# Fitting a minibinder to the helical face of a VRR-NUC protein

The site on this VRR-NUC domain-containing protein from Clostridia mixes oily and charged chemistry. Tryptophan, leucine and isoleucine lie among glutamates, lysines and an arginine, mostly on helices, so a binder has to cover nonpolar surface while accommodating the charges beside it.

Target sequence: MKTMNNREEQEQITVFEWARLQEPTYPELWLMYHIPNGGARSKATAARLKAAVVKAGIPDICLPAPHGGYAALYIELKTPEIKALGVQKGRPSKRQKDVIARLRAHGNCAVVCYGAEEAIKTIKGYLNDEISNCCDNFGA

Starting design, a 68-residue minibinder: MTALERAEESSRRTLHIAVKLDDIKLMVRTRQLLVAAQNADAAGDDRRVEEVADQLRRILDEAERAMQ

This is the structural model for those sequences.
């Protein structure tokens, strides 16, 4: 039996697939990247990554381009609710919420997005300077 | 072609259309259904793979009509 695809990771893949294909329209998307922040590792690999300052709880996605008075956009991507497929909504951890608050305090737009659709709309809004505040509706 | 192979092909073609139309909803829905087909296949649920493949084909047909 094949290993089941991680739904959250697949939503992230969808965001980056969109970004790559939309670079001609939004050139700054070339700068967007995935922030490594976890995963299973050997002891030796984990020690090396910790020495390289891998930071737990940091959002999954960074767009390091200033817009709307924000220095950068950070997105913590969570599984969306998909009723037709029986998929339950994900939730950010306390650590993830704390990191988001710190990013906001330092002049960044940092948000939780539930699924690729919400993330892509947020990215487009950011690039068009249409995000006036980074208010959260975190899984509440 | 297997049901999974049909799902994959229908998805690929739909994603090309979604990019051309800048249709985020179509792109995301298509990707979500493809993952559902892949997971059903991994679980050995052949009937579910067939159902999702058929749904993806209908979405492709609709997307192709929207392009005309």
């Amino acid at each position: 039996m094949k290993t089941m695809n991680n739904r959250e990771e697949q939503e992230q893949i969808t965001v980056f697939e969109w970004a790559r294909l939309q670079e001609p329209t939004y050139p700054e998307l070339w700068l967007m990247y995935h922030i490594p922040n976890g995963g299973a590792r050997s002891k030796a690999t984990a020690a090396r990554l910790k020495a390289a300052v891998v930071k737990a709880g940091i959002p999954d996605i960074c767009l390091p381009a200033p817009h709307g008075g924000y220095a950068a956009l950070y997105i913590e991507l969570k599984t969306p609710e998909i009723k037709a497929l029986g998929v339950q909504k994900g939730r950010p951890s306390k650590r993830q919420k704390d990191v988001i608050a710190r990013l906001r305090a330092h002049g960044n737009c940092a948000v939780v997005c539930y699924g690729a659709e919400e993330a892509i709309k947020t990215i487009k809004g950011y690039l068009n300077d249409e995000i006036s505040n980074c208010c959260d509706n975190f899984g509440a | 072609m297997t049901a999974l192979e049909r799902a994959e092909e229908s998805s690929r073609r739909t994603l090309h259309i979604a990019v051309k139309l800048d249709d985020i909803k179509l792109m995301v829905r298509t990707r979500q259904l493809l993952v559902a087909a892949q997971n059903a296949d991994a679980a050995g649920d052949d009937r579910r793979v067939e159902e999702v493949a058929d749904q993806l084909r209908r979405i492709l047909d609709e997307a192709e009509r929207a392009m005309q």

All structures and outcomes here are computed predictions of the interface, not measurements. The binder meets the target mainly through its second helix, with help from the first helix and the loop between them. Replacements always refer to the binder, and each variant is made from, and compared with, the best design so far.

## 1. M27K, V28Y, A36W and A42K

In the second helix, M27 rests on target W18, V28 on target A116 and E117, and A42 on target K2, while A36 grazes target R7 and L85. The predicted call on replacing all four: far worse.

The variant has no reliable placement on the target. Charge beside the tryptophan or crowding by the new rings could be responsible, but the causes cannot be separated.

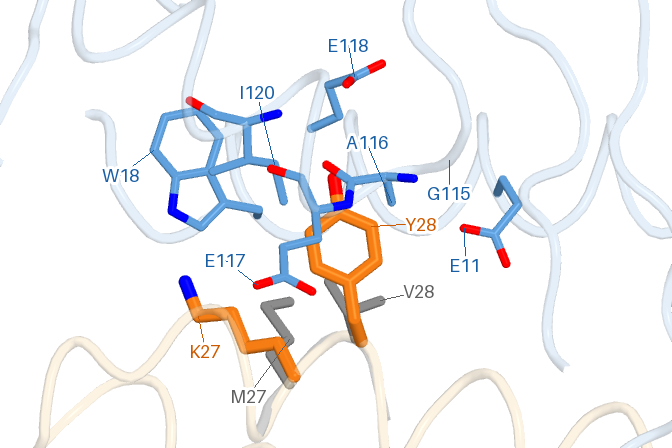
V28Y and M27K near target W18, A116 and E117, with the variant laid onto the earlier pose; old side chains are gray, new ones orange and target residues blue. Dashes in these pictures mark polar contacts in a single prediction; the text goes by what most predictions agree on, which may be fewer bonds.

## 2. R31M

R31, in the second helix, hydrogen-bonds to target Q10 and T14, leans on T14 and forms a salt bridge with target E17. With R31M, predicted binding is diminished.

Methionine lies against target T14 and E17, and the pose shifts. In this setting, nonpolar contact apparently does not repay the loss of arginine's polar bonds.

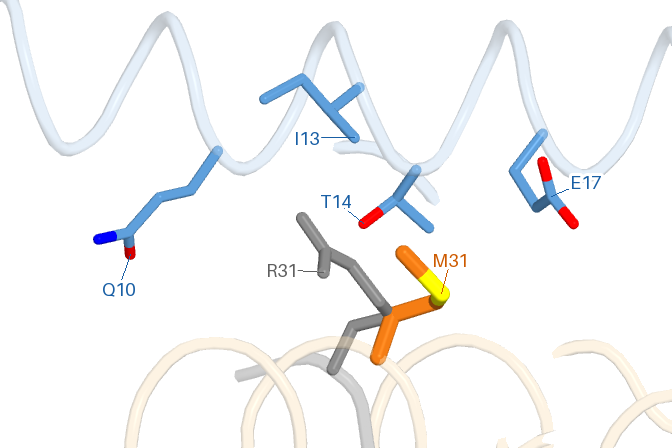
R31M beside target Q10, I13, T14 and E17.

## 3. L4F, Q32M, V35M and A36V

Q32 hydrogen-bonds to target E11, makes a backbone hydrogen bond with target R7 and touches target I82. V35 sits against target R7 and Q10, whereas L4 and A36 are marginal. This variant is predicted to perform far worse than the best design so far.

No dependable pose emerges. Losing the glutamine's polar side chain may contribute, though no replacement is isolated.

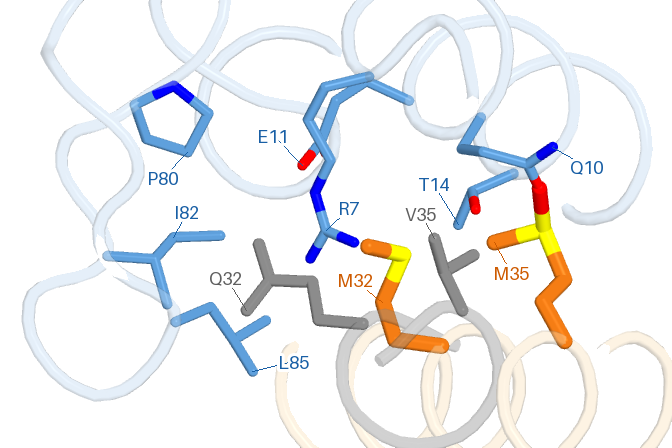
Q32M and V35M near target R7, Q10, E11 and I82.

## 4. A43S

A43, late in the second helix, only brushes target M1 and M4. Checked computationally, A43S looks like a wash and is not kept.

Serine makes no lasting target contact. A small change at the fringe probably has little to disturb.

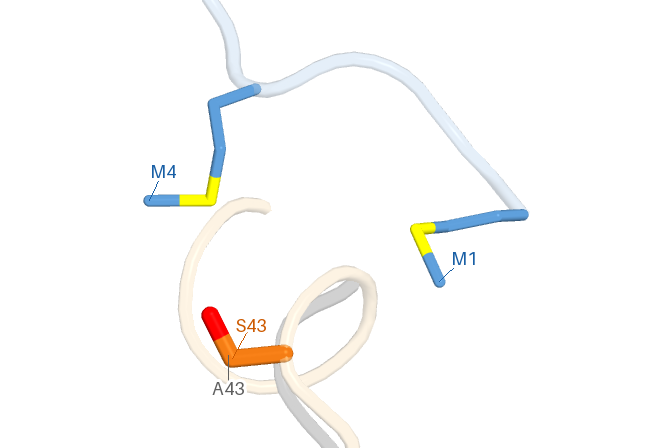
A43S near target M1 and M4.

## 5. L4R, Q32L, A43L and R48Q

Of these residues, only Q32 is well engaged, with target R7, E11 and I82. L4 skims target K2, A43 target M1 and M4, and third-helix R48 target L85. The predicted binding outcome is a loss.

L32 retains only nonpolar contact with target R7, and the other new side chains find no steady partner. Binder K25 also loses its salt bridge to target E117. The lost polar bonds are a plausible cause.

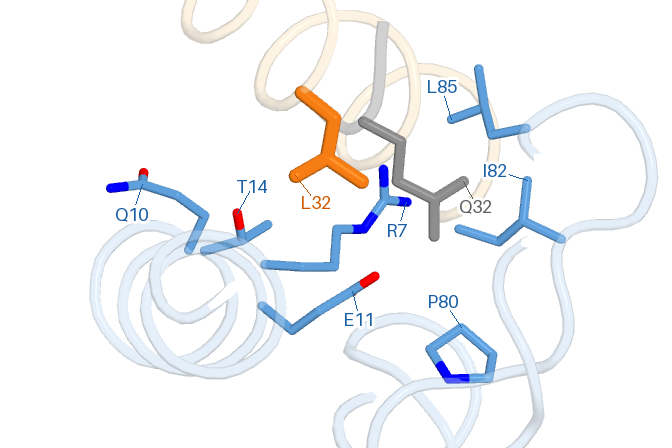
Q32L near target R7, E11 and I82.

## 6. V35E

V35 lies against target R7 and Q10. The binder with V35E is expected to bind about as avidly as the best design so far, so valine stays.

Glutamate keeps the contact with target Q10 but forms no salt bridge to R7. Binder L15 gains contact with target E17, while binder I24 leaves target K124 and binder Q32 loses its bond to target E11. The position seems to tolerate charge.

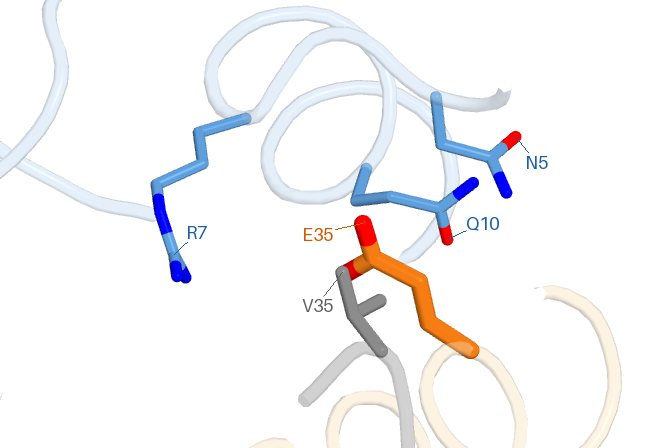
V35E beside target R7 and Q10.

## 7. A43Y

A43 has only glancing contact with target M1 and M4. The predicted call on A43Y: worse.

Tyrosine merely grazes target M4, and the distant salt bridge between binder K25 and target E117 disappears. Since serine is tolerated, the bulky ring may be nudging the binder, although its local contacts do not show how.

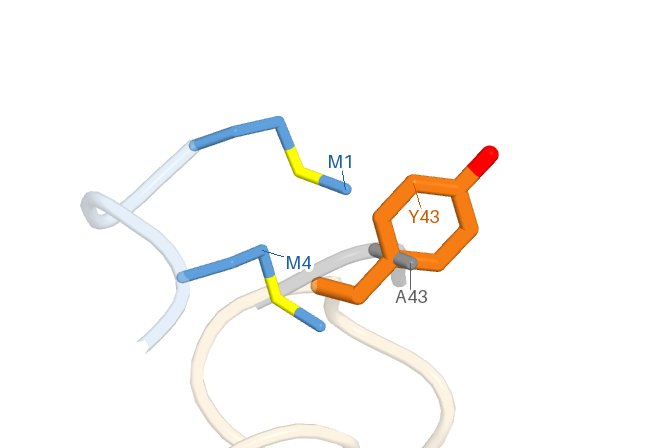
A43Y near target M1 and M4.

## 8. M27V

M27 rests against the indole ring of target W18. With M27V, predicted binding is greatly enhanced, and this becomes the best design so far.

Valine still touches target W18, and binder R31 gains contact with target I13. The links from binder I24 to target K124 and from binder Q32 to target E11 are lost. A compact, less flexible hydrophobe may seat the helix better, but the contacts do not explain so large a gain.

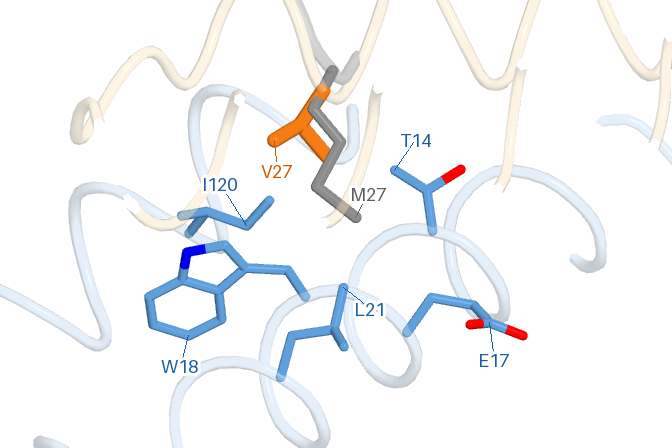
M27V among target T14, E17, W18 and L21.

## 9. V27F, R31M, V35E and V52T

V27 touches target W18, and V35 touches target Q10. R31 hydrogen-bonds to target Q10 and T14 and lies against I13 and T14, while V52, in the third helix, has no steady target contact. This variant is predicted to perform better than the best design so far, and all four replacements are carried forward.

F27 spreads across target T14, E17, W18 and L21, with M31 alongside on T14 and E17. E35 keeps target Q10 and now forms a salt bridge with target R7; T52 stays out of the interface.

The ring's broader coverage is a likely contributor, though nothing isolates it. Alone in the starting design, R31M is a loss and V35E is neutral, so either their effects depend on their neighbours or the other replacements carry them.

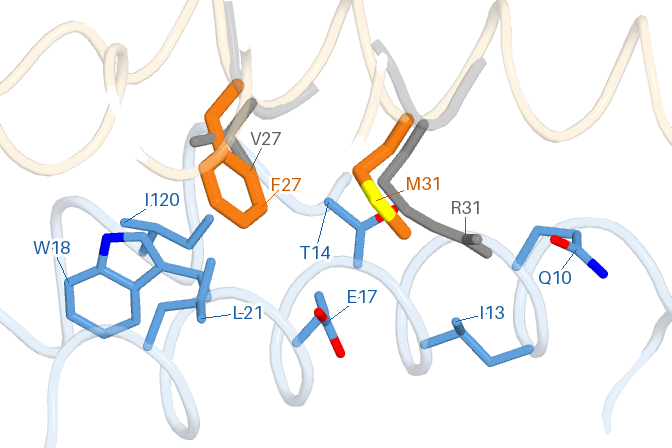
R31M and V27F against target T14, E17, W18 and L21.

## 10. M31Y

M31 lies over target T14 and E17. In the model, M31Y looks like a major downgrade.

Tyrosine keeps both partners and adds target I13, so touching more of the target is not enough. The contacts leave the loss unexplained; a rigid ring may fit poorly beside binder F27, where a flexible chain can adjust.

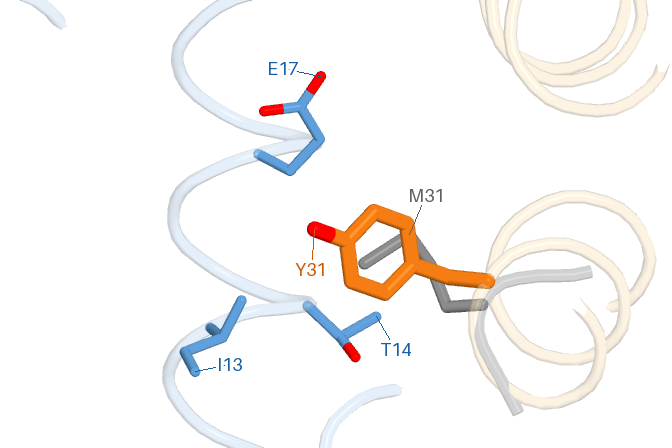
M31Y against target I13, T14 and E17.

## 11. D22E, V28L, Q32M and E35L

Loop residue D22 forms a salt bridge with target K124, and E35 forms one with target R7. V28 sits on target A116 and E117, while Q32 now only skims target E11 and I82. The predicted outcome is a heavy loss.

Both of those salt bridges vanish, even though E22 keeps its negative charge. L28 holds target E117 but loses A116, M32 has no steady partner, and L35 touches target Q10 and I13. Side-chain length may matter at 22 and 28, but the blame cannot be divided.

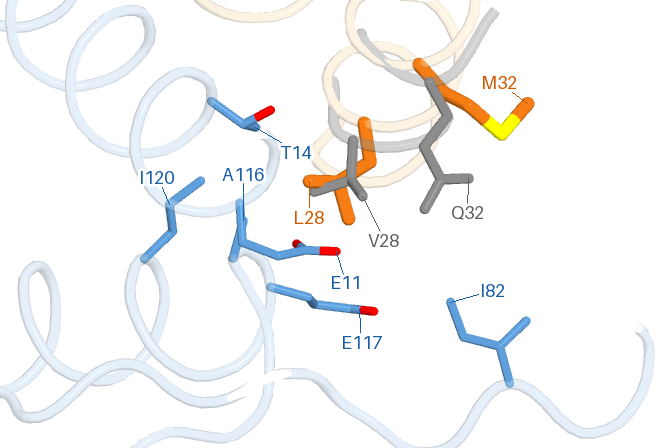
V28L and Q32M near target E11, I82, A116 and E117.

## 12. I24R

I24, early in the second helix, nestles against target E117, I120 and K121. The binder with I24R is expected to bind far less avidly than the best design so far.

The model cannot place it with confidence. Although target E117 offers an opposite charge, arginine probably suits neither the nonpolar I120 nor the positive K121.

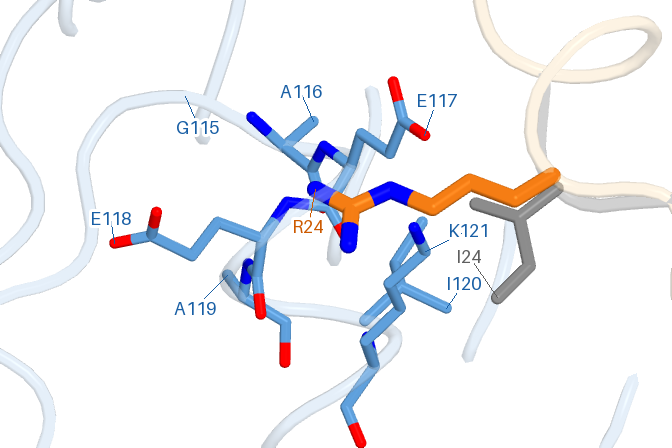
I24R near target E117, I120 and K121, with the variant laid onto the earlier pose.

## 13. D22G, F27R, V28A and Q32V

D22 pairs with target K124, F27 covers the patch around target W18, V28 meets target A116 and E117, and Q32 is marginal. The predicted call: far worse.

The binder adopts a different pose. R27 forms salt bridges with target E11 and E117, A28 moves to target E17 and W18, V32 reaches target L21 and Q22, and G22 grazes target Q10. Stripping out nonpolar bulk likely removes what holds the helix in register, and the new ion pairs do not compensate.

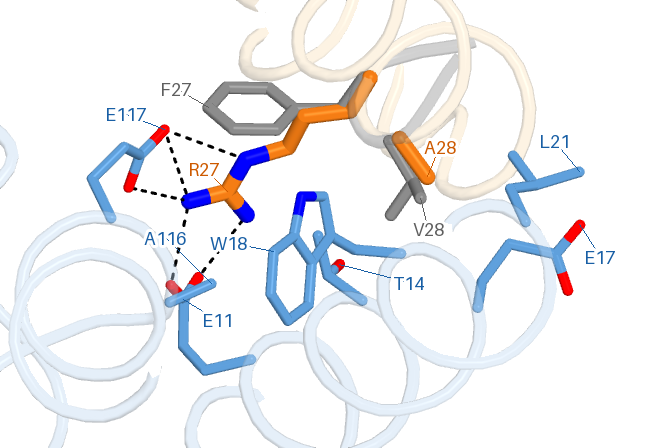
F27R and V28A near target E11, E17, W18 and E117, with the old binder laid onto the new pose.

## 14. F27N

F27 spans target T14, E17, W18 and L21. With F27N, predicted binding is sharply diminished.

Asparagine reaches only target W18. Valine does well with that same partner, so smaller size is probably not the whole explanation. Burying a polar amide against a hydrophobic patch is the likelier additional cost.

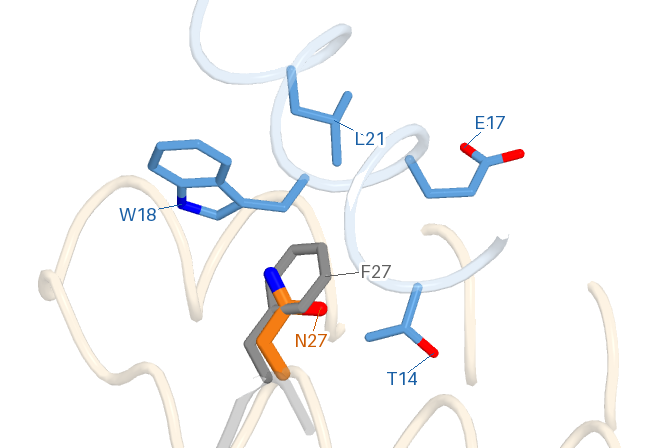
F27N among target T14, E17, W18 and L21.

## 15. L15F, K25L, V28L and M31I

First-helix L15 brushes target E17 and L21, and K25 forms a salt bridge with target E117 while lying near the like charge of target K121. V28 contacts target A116 and E117, and M31 target T14 and E17. This variant is predicted to perform much worse than the best design so far.

It settles into no trustworthy pose. Leucine cannot keep the salt bridge at 25, and the other replacements may crowd the interface, but their effects are entangled.

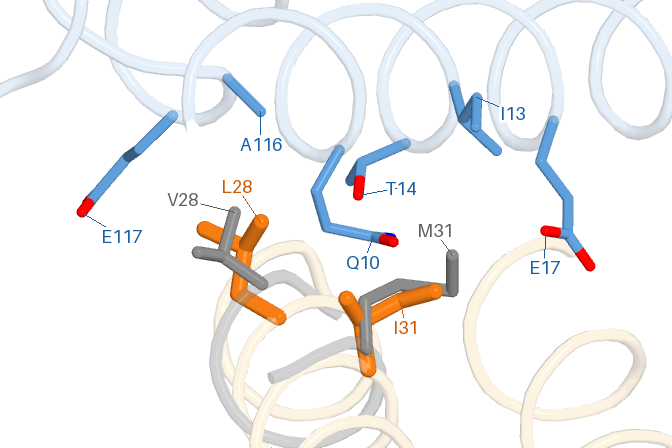
V28L and M31I near target T14, E17, A116 and E117.

## 16. E35D

E35 pairs with target R7 and lies against target Q10. Checked computationally, E35D looks like a wash, and glutamate stays.

The shorter aspartate keeps target Q10 but loses the salt bridge. That bridge therefore seems to add little, consistent with the earlier tolerance of both valine and glutamate.

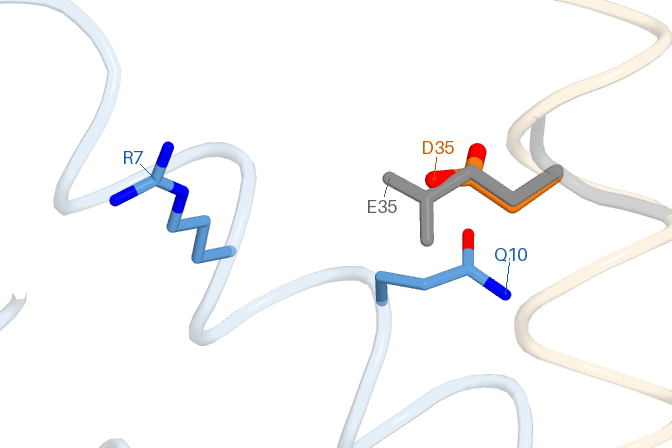
E35D beside target R7 and Q10.

## 17. L15A, V19A, F27L and E35A

In the first helix, L15 skims target E17 and L21, and V19 rests on target L21 and Q22. F27 covers the target's W18 patch, and E35 meets target R7 and Q10. The predicted outcome is a large loss.

L27 touches only target W18, A35 only target Q10, and A15 just grazes target L21. A19 keeps L21 and makes a backbone hydrogen bond with target Q22, while binder I24 loses target K121. Trimming several side chains together probably thins the interface too much.

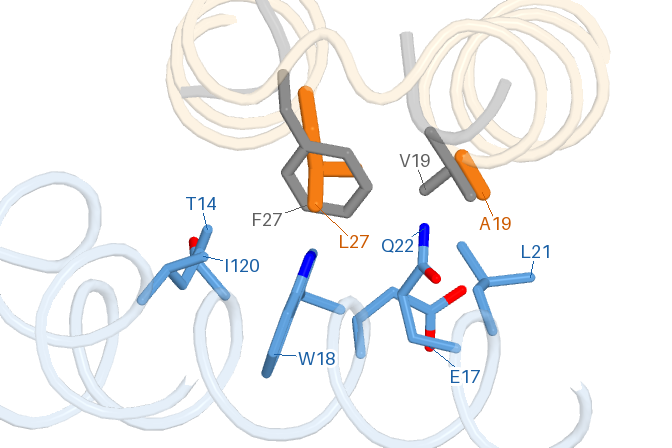
F27L and V19A near target W18, L21 and Q22.

## 18. L15Y, V19A, D22N and M31K

L15 and V19 border target L21, D22 pairs with target K124, and M31 covers target T14 and E17. The binder with these replacements is expected to bind far less avidly than the best design so far.

K31 gains a salt bridge with target E17, and N22 holds target K124 through a hydrogen bond instead of an ion pair. Y15 only grazes target L21, binder A19 and H16 both lose it, and binder K25 loses its bridge to target E117. Uncovering that leucine and losing existing ion pairs may outweigh the new bridge.

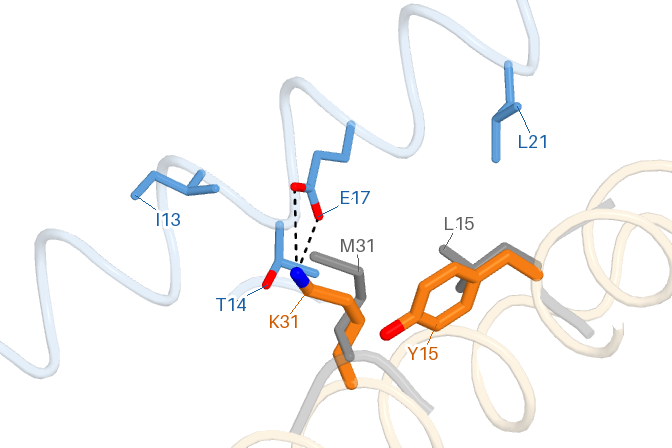
M31K and L15Y near target T14, E17 and L21.

## The resulting design

Variant 9 is the best overall, differing from the start by M27F, R31M, V35E and V52T. It is predicted to bind far better than the starting design, with a confidently modelled interface.

Final sequence: MTALERAEESSRRTLHIAVKLDDIKLFVRTMQLLEAAQNADAAGDDRRVEETADQLRRILDEAERAMQ

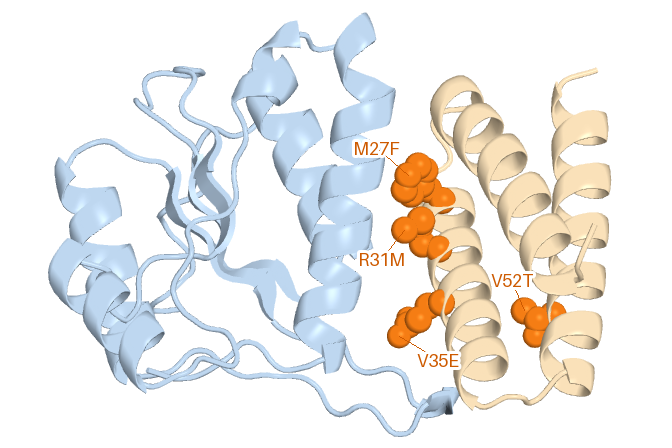
The whole final complex, with the target pale blue, the binder pale orange and the side chains that differ from the start as orange spheres.

## What this target wants

The predictions favor a nonpolar core on the binder's second helix. Position 27 needs a well-fitting hydrophobe against target W18: valine improves on methionine, and phenylalanine, in the best combination, also reaches target T14, E17 and L21. Isoleucine at 24 covers target I120, and valine at 28 fits target A116 and E117, though 28 is never varied alone. Position 31 appears to want a flexible chain over target T14 and E17, arginine in the starting context or methionine alongside F27.

Around that core, the favored design keeps binder H16 and V19 on target L21, binder D22 paired with target K124, and binder K25 with target E117. Evidence for these comes only from contacts and combined replacements. Position 35 is more forgiving, accepting valine or an acidic residue beside target Q10.

The predictions argue against polar or charged side chains at 24 and 27, and against tyrosine at 31 or at the peripheral position 43. New salt bridges alone are a poor guide, since variants that gain them while giving up nonpolar contact fare far worse.